Student: What chemical problem does this site on a bacterial STAS/SEC14 domain-containing protein pose?

Tutor: Its helices put oily side chains beside lysines and arginines, so a binder must cover nonpolar surface while accommodating charge. All structures and effects on binding here are a model's predictions, not measurements.

Student: These are the starting sequences.

Target: MEWEIKIIEGNRYLEVTTAGVADKDRSLQMAKAIKDTMRQNRITRALIDHRGLSGVSGEIVDIYNRPKLLRFIGLILRIRIAEVVKAEHTDHFKFFETVCFNQGIQLSVFRKKDDAITWLLG

Binder: SLEDFSALQDFVILVAITNPKLADIMIDYIESVLRTGRPVPVPVEKFTEEERELFEQAKELLRKYMQ

Structure prediction before any mutation:
């Protein structure tokens, strides 16, 4: 999996665009990159556009079962994350959304980028 | 400092890649100390030597942050 992080200065959020196959190790490395960028720029909101993914590895389920780590990464920053996904990937990301909600983590999954931005900024 | 906490987070991420159970133990320990000032019990007697060394490094990074 590859990613690009863009800082949207006007509304103070990160726009992350992903490509390739989402897998466990690269997803953790991306989480670290997002954390570092948020801290360096004092930004606490990110949109992750996963619509460029060609696939989601079965091993990524281990990350979806570890929202504690994502909460810990964001412990001081109080982060909010919107993810935009393809229809075929919805089950994987909606499961993660539910686990995050149960942990009090502000993460929501969307099909349309405009809906995600509206929620992220509201 | 936020830089010290970021170093602690980075260390825990690296541990989570290869030993996710140990990373969860580290997170529980760190969050308990930060929230209450008291650590939760940790089964150090069940750690391998490598796991003990990693856990001691996490405690060192936490102490550095808290100063």
């Amino acid at each position: 999996m590859e990613w690009e992080i863009k800082i949207i200065e006007g509304n103070r959020y990160l726009e992350v665009t992903t490509a390739g196959v989402a897998d466990k190790d690269r997803s953790l490395q991306m989480a670290k990159a997002i954390k570092d960028t948020m801290r360096q720029n004092r930004i606490t909101r990110a949109l992750i556009d996963h619509r460029g993914l060609s696939g989601v590895s079965g091993e990524i389920v281990d990350i979806y079962n570890r929202p504690k780590l994502l909460r810990f990464i964001g412990l001081i920053l109080r982060i909010r994350i919107a993810e935009v996904v393809k229809a075929e990937h919805t089950d994987h990301f909606k499961f993660f959304e539910t686990v995050c909600f149960n942990q009090g983590i502000q993460l929501s999954v969307f099909r349309k980028k405009d809906d995600a931005i509206t929620w992220l900024l509201g | 400092s936020l830089e010290d906490f970021s170093a602690l987070q980075d260390f825990v991420i690296l541990v989570a890649i290869t030993n996710p159970k140990l990373a969860d133990i580290m997170i529980d320990y760190i969050e308990s100390v930060l929230r209450t000032g008291r650590p939760v019990p940790v089964p150090v007697e069940k750690f391998t030597e490598e796991e003990r060394e990693l856990f001691e490094q996490a405690k060192e990074l936490l102490r550095k942050y808290m100063q």

What does p.Gln9Arg + p.Asp24Tyr + p.Ile27Asp do to the binder?

Tutor: It brings a large predicted loss, with no reliable placement. In the baseline, Gln9 hydrogen-bonds to the target's backbone near Lys35, Asp24 pairs with target Arg66, and Ile27 covers target Lys68, Leu69 and Phe72. Charge repulsion, a broken salt bridge and lost packing could all contribute.

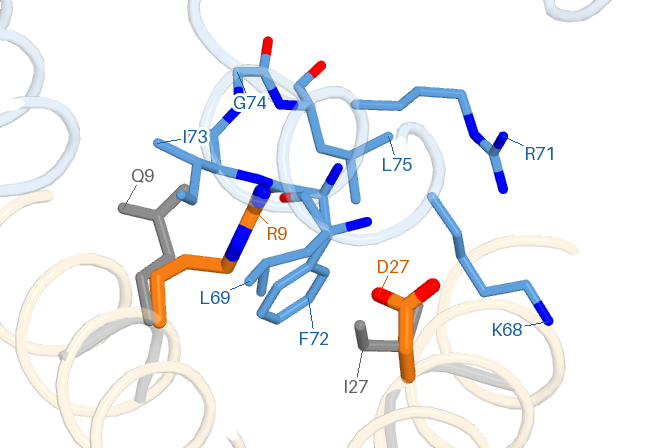
Binder p.Gln9Arg + p.Ile27Asp overlaid on the earlier pose near target Leu69 and Phe72, with old side chains gray, new ones orange and target residues blue. Throughout, dashed lines are the polar contacts of just the one model drawn; only those that persist from model to model count as bonds in the text.

Student: And p.Leu2Glu + p.Asp10Trp + p.Pro20Gln?

Tutor: That is computed to be unfavorable, and the pose becomes uncertain. Leu2 rests on target Ile76, Asp10 pairs with target Lys32 and Lys35, and Pro20 only grazes the target. Charging an oily contact or removing the acid may be responsible.

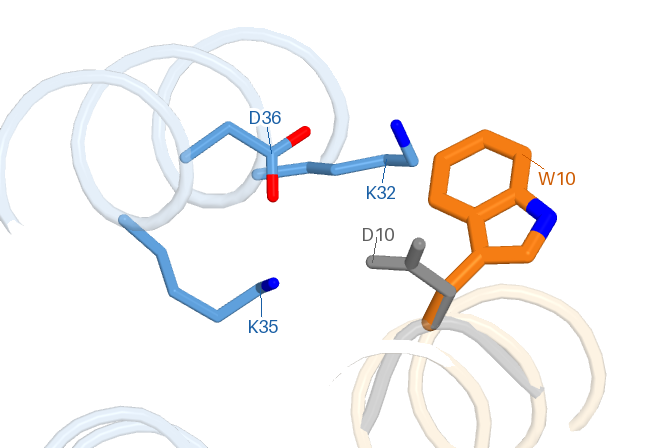
p.Asp10Trp overlaid on the earlier pose beside target Lys32, Lys35 and Asp36.

Student: What about p.Ile17Met + p.Pro20Ala + p.Arg35Tyr?

Tutor: The variant is predicted to be neutral. Met17 reaches target Gln29, Tyr35 meets target Leu75, and Ala20 still brushes target Arg66. These peripheral contacts apparently add little, so the baseline stays.

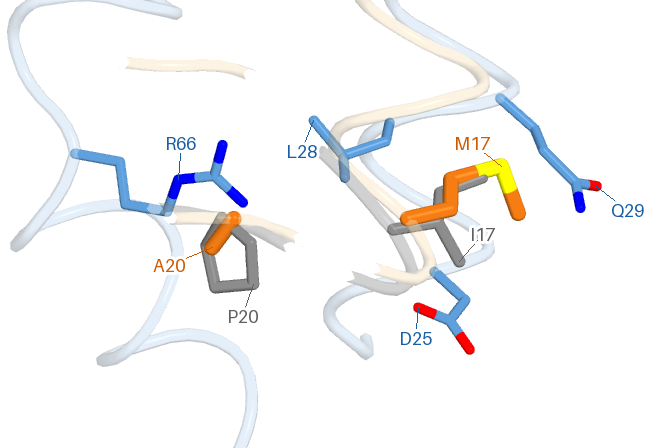
p.Ile17Met + p.Pro20Ala near target Leu28, Gln29 and Arg66.

Student: How does p.Val12Ile + p.Met26Leu + p.Ile30Phe fare?

Tutor: It is predicted to be beneficial and becomes the baseline. Positions 12 and 30 touch target Phe72 before and after, while 26 has no lasting contact. Larger nonpolar groups may fit that ring more snugly, though no mutation is isolated.

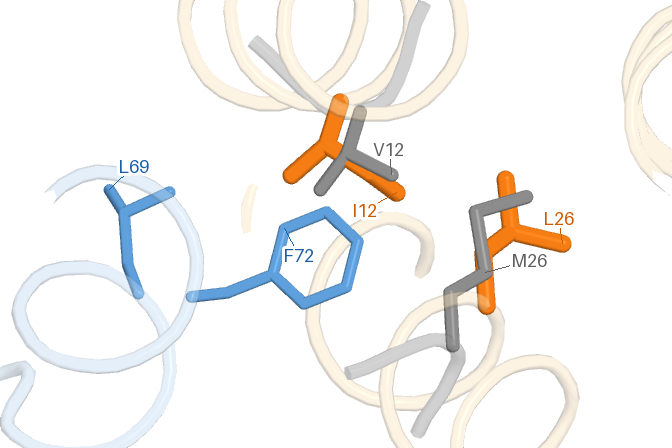
p.Val12Ile + p.Met26Leu with target Leu69 and Phe72.

Student: What follows from p.Ile13Val + p.Ala16Val + p.Asp24Ser + p.Glu31Gln?

Tutor: A large predicted loss, without a dependable pose. Ile13 lies against target Leu28, Lys32 and Ile73, and Ala16 against Leu69, so resizing them may spoil the fit. Asp24's salt bridge to target Arg66 also goes. Glu31 only skims target Phe72 in this baseline.

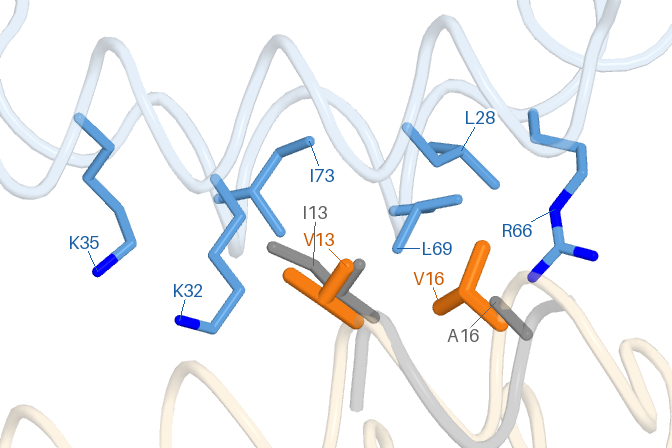
p.Ile13Val + p.Ala16Val overlaid on the earlier pose near target Lys32, Leu69 and Ile73.

Student: And p.Ala7Tyr + p.Gln9Glu + p.Ala16Ser + p.Tyr65Phe?

Tutor: This is computed to be strongly favorable, and all four are carried forward. Glu9 trades glutamine's hydrogen bond to the target backbone for salt bridges with target Lys35 and Arg39. Tyr7 and Phe65, at previously idle positions, meet target Arg39 and Ile76 respectively. Position 16 exchanges packing on target Leu69 for a backbone hydrogen bond with Arg66.

The binder shifts, too: Leu8 gains target Ile76 and Ile12 gains Leu69, while Phe5, Ser6 and Asp10 give up some contacts. Better charge matching and nonpolar coverage plausibly work together.

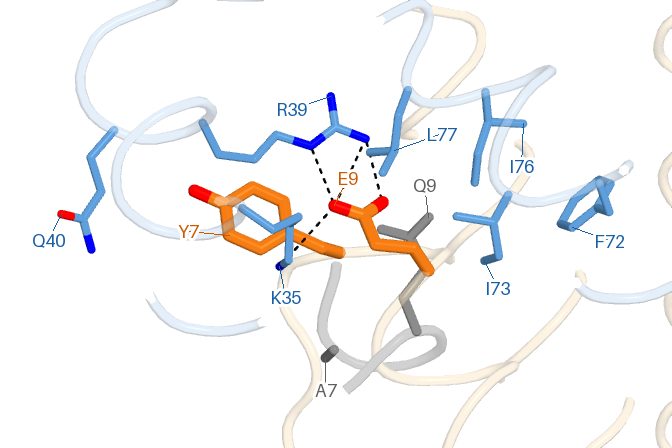
p.Gln9Glu + p.Ala7Tyr near target Lys35, Arg39 and Leu77.

Student: What does p.Glu9Asn + p.Pro20Gln + p.Phe65Leu do?

Tutor: It is predicted to be very harmful, leaving the placement unresolved. Short, neutral asparagine cannot keep Glu9's salt bridges, and leucine may cover target Ile76 less well than Phe65. Pro20 has little contact to lose.

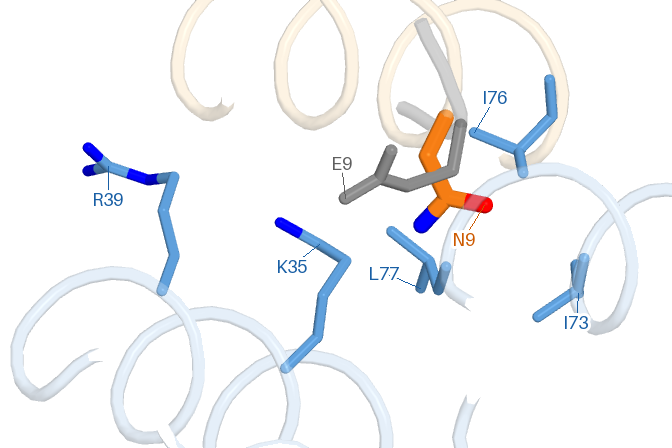
p.Glu9Asn beside target Lys35 and Arg39.

Student: How about p.Leu8Met + p.Glu9Arg + p.Glu31Asp?

Tutor: The predicted loss is large, and no clear pose emerges. Arg9 would face positive target Lys35 and Arg39. Aspartate keeps Glu31's charge but may fall short of target Arg71, its partner in this baseline. Methionine also reshapes Leu8's contact with target Phe72 and Ile76.

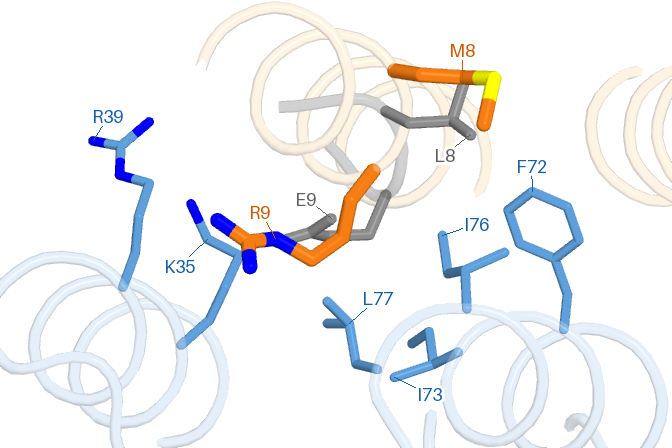
p.Glu9Arg + p.Leu8Met near target Lys35, Arg39, Phe72 and Ile76.

Student: And p.Glu9Asn + p.Ile27Ala + p.Glu31Ile + p.Phe65Pro?

Tutor: That is computed to be highly unfavorable, with no trustworthy arrangement. Both acids lose their charge, alanine strips away most of Ile27's cover for target Leu69 and Phe72, and proline may disrupt the binder's third helix.

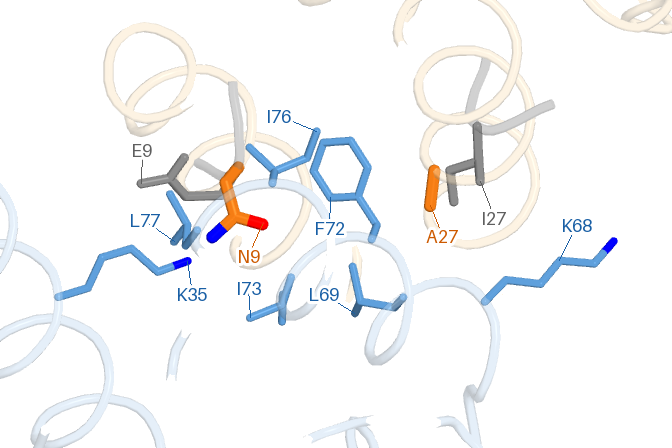
p.Glu9Asn + p.Ile27Ala near target Lys35, Leu69 and Phe72.

Student: What happens with p.Tyr7Ser + p.Glu31Arg + p.Leu34Phe?

Tutor: It is predicted to be strongly deleterious, and the binder finds no definite position. Serine lacks the ring that Tyr7 lays against target Arg39, and Arg31 could repel target Arg71. Leu34 makes only glancing contact, so phenylalanine's role is unclear.

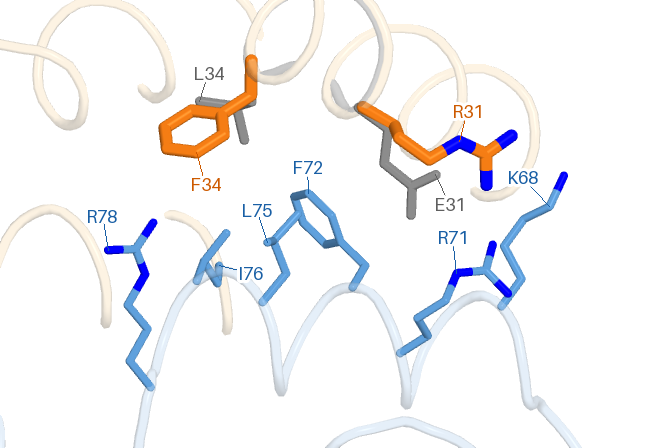
p.Glu31Arg + p.Leu34Phe overlaid on the earlier pose near target Arg71, Phe72 and Leu75.

Student: What about p.Glu9Gln + p.Ile12Val + p.Ser16Ala?

Tutor: Restoring these starting residues gives a large predicted loss. Gln9 hydrogen-bonds to target Arg39 and the backbone of Phe72 and Ile73, but forms no salt bridges. Val12 loses target Leu69, and Ala16 loses the bond to Arg66. The binder shifts and regains earlier contacts, while Tyr7, Leu8 and Phe65 lose theirs with target Arg39 or Ile76. So the aromatic residues seem unable to hold the newer pose alone.

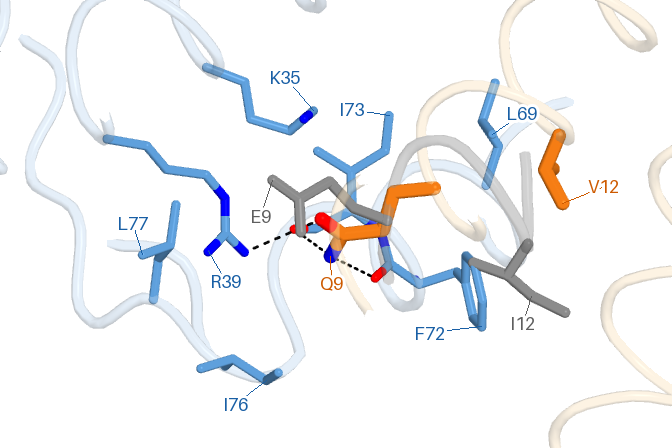
p.Glu9Gln + p.Ile12Val near target Lys35, Arg39, Leu69 and Phe72.

Student: And p.Leu8Trp + p.Ala23Asp + p.Glu31Met?

Tutor: The set is predicted to be very harmful, and its pose is doubtful. Tryptophan may crowd Leu8's place by target Phe72 and Ile76. Methionine could mimic Glu31's packing but not its pairing with target Arg71. Ala23 has no regular partner.

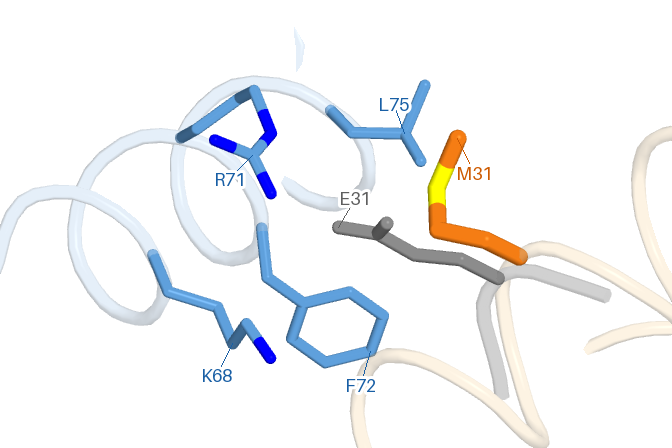
p.Glu31Met overlaid on the earlier pose beside target Arg71 and Phe72.

Student: How does p.Leu8Val + p.Ala23Leu + p.Phe30Tyr + p.Glu31Arg do?

Tutor: It is computed to be strongly unfavorable, with no settled placement. Three mutations alter residues touching target Phe72: position 8 shrinks, 30 gains a hydroxyl, and 31 turns positive beside target Arg71. Any could be costly.

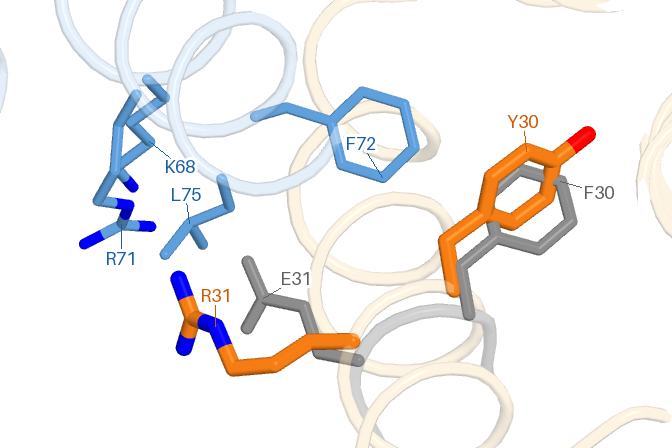
p.Glu31Arg + p.Phe30Tyr near target Arg71 and Phe72.

Student: What of p.Glu3Lys + p.Glu9Gln + p.Ser16Ala + p.Ile17Glu?

Tutor: A large loss is predicted, and the pose cannot be trusted. Glu3 and Ile17 have no persistent contacts, which points tentatively to the loss of Glu9 and Ser16, here with Ile12 intact.

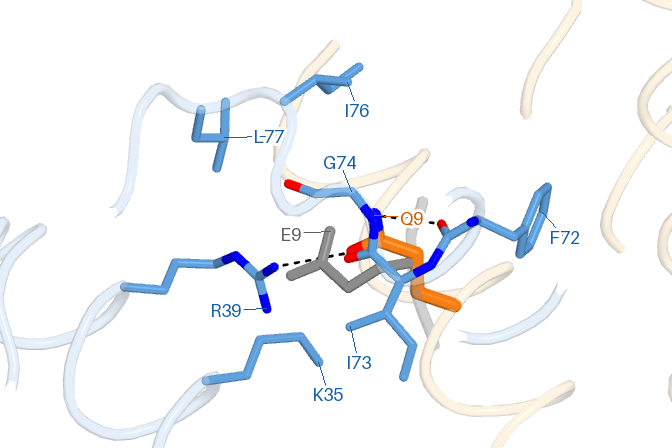
p.Glu9Gln near target Lys35, Arg39 and Phe72.

Student: And p.Glu9Lys + p.Asp28Glu + p.Glu31Phe?

Tutor: This is predicted to be highly deleterious, with no convincing placement. Lys9 brings positive charge toward target Lys35 and Arg39, and Phe31 cannot form a salt bridge with target Arg71. Lengthening Asp28, the partner of target Lys68, seems milder but is not isolated.

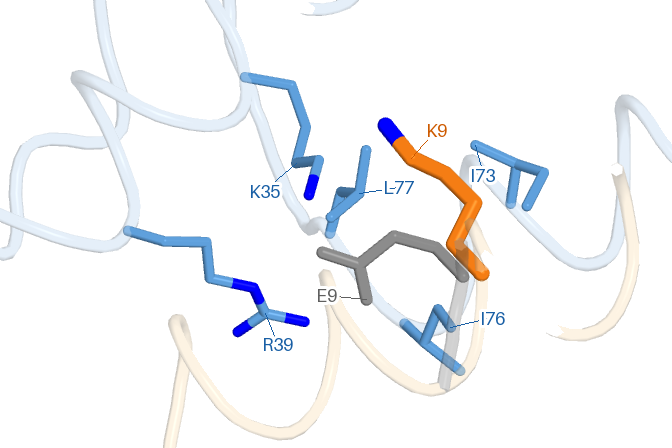
p.Glu9Lys overlaid on the earlier pose beside target Lys35 and Arg39.

Student: What does p.Ala23Leu + p.Ile27Arg + p.Leu34Tyr give?

Tutor: A large predicted loss, in a different pose. Arg27 abandons target Lys68, Leu69 and Phe72 for Leu75, Ile76 and the like-charged Arg78. Tyr34 hydrogen-bonds to the backbone of target Met38 and Ile43, while Leu23 stays unengaged. The new contacts apparently cannot replace the old fit.

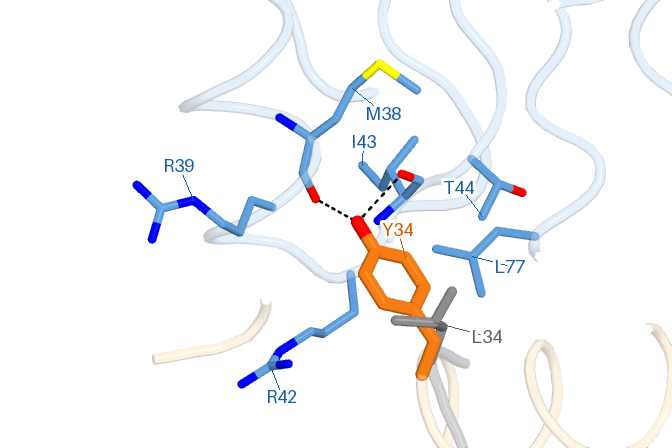
p.Leu34Tyr near target Met38, Arg42 and Ile43, with the old binder overlaid on the new pose.

Student: And p.Tyr7His + p.Leu8Met + p.Ile12Val + p.Ala23Arg?

Tutor: It is computed to be very unfavorable, and the placement is uncertain. Histidine offers target Arg39 a smaller ring, while positions 8 and 12 change shape against target Phe72. Position 23 has no contact to lose. Keeping the acids is apparently not enough.

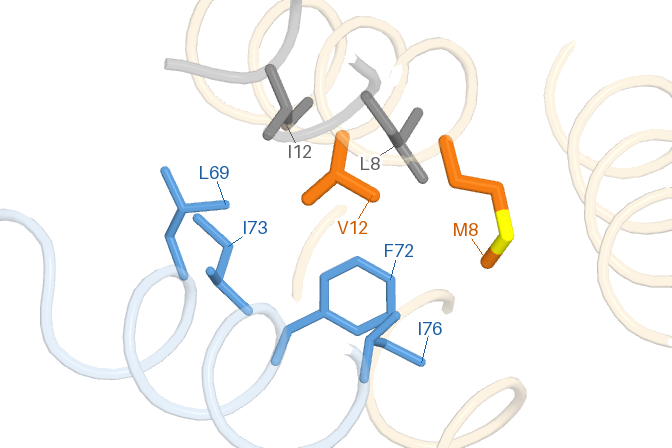
p.Ile12Val + p.Leu8Met near target Leu69, Phe72 and Ile76.

Student: Which design is best overall?

Tutor: The one combining p.Val12Ile + p.Met26Leu + p.Ile30Phe with p.Ala7Tyr + p.Gln9Glu + p.Ala16Ser + p.Tyr65Phe. It is a large predicted gain over the start, with a confidently modelled interface.

Final binder: SLEDFSYLEDFIILVSITNPKLADILIDYFESVLRTGRPVPVPVEKFTEEERELFEQAKELLRKFMQ

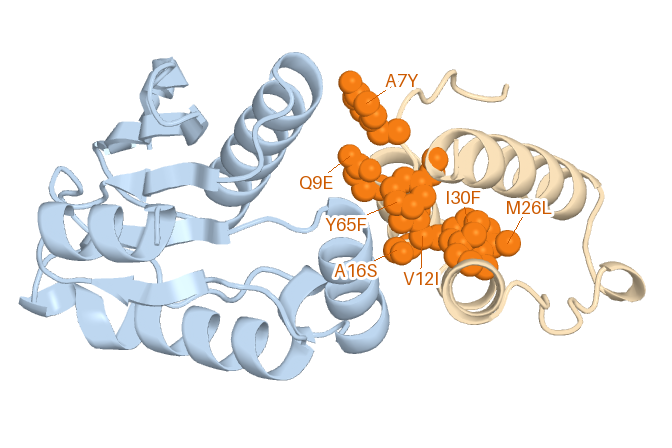
The whole final complex, with the target pale blue, the binder pale orange and side chains that differ from the start as orange spheres.

Student: So what does this target want from a binder?

Tutor: The predictions favor nonpolar packing bordered by acids, though the mutations come in groups and individual roles are inferred. Binder Leu8, Ile12, Ile27 and Phe30 surround target Phe72, with Ile13 on target Ile73 and Phe65 on Ile76. Binder Glu9 pairs with target Lys35 and Arg39, Asp10 with Lys32 and Lys35, Asp28 with Lys68, and Glu31 with Arg71. Binder Tyr7 supplies a ring against target Arg39, and small Ser16 makes a backbone hydrogen bond with Arg66.

They argue against giving up glutamate at binder position 9 or 31, especially for a positive residue, against charging or shrinking 27, and against reshaping Leu8 or shortening Ile12.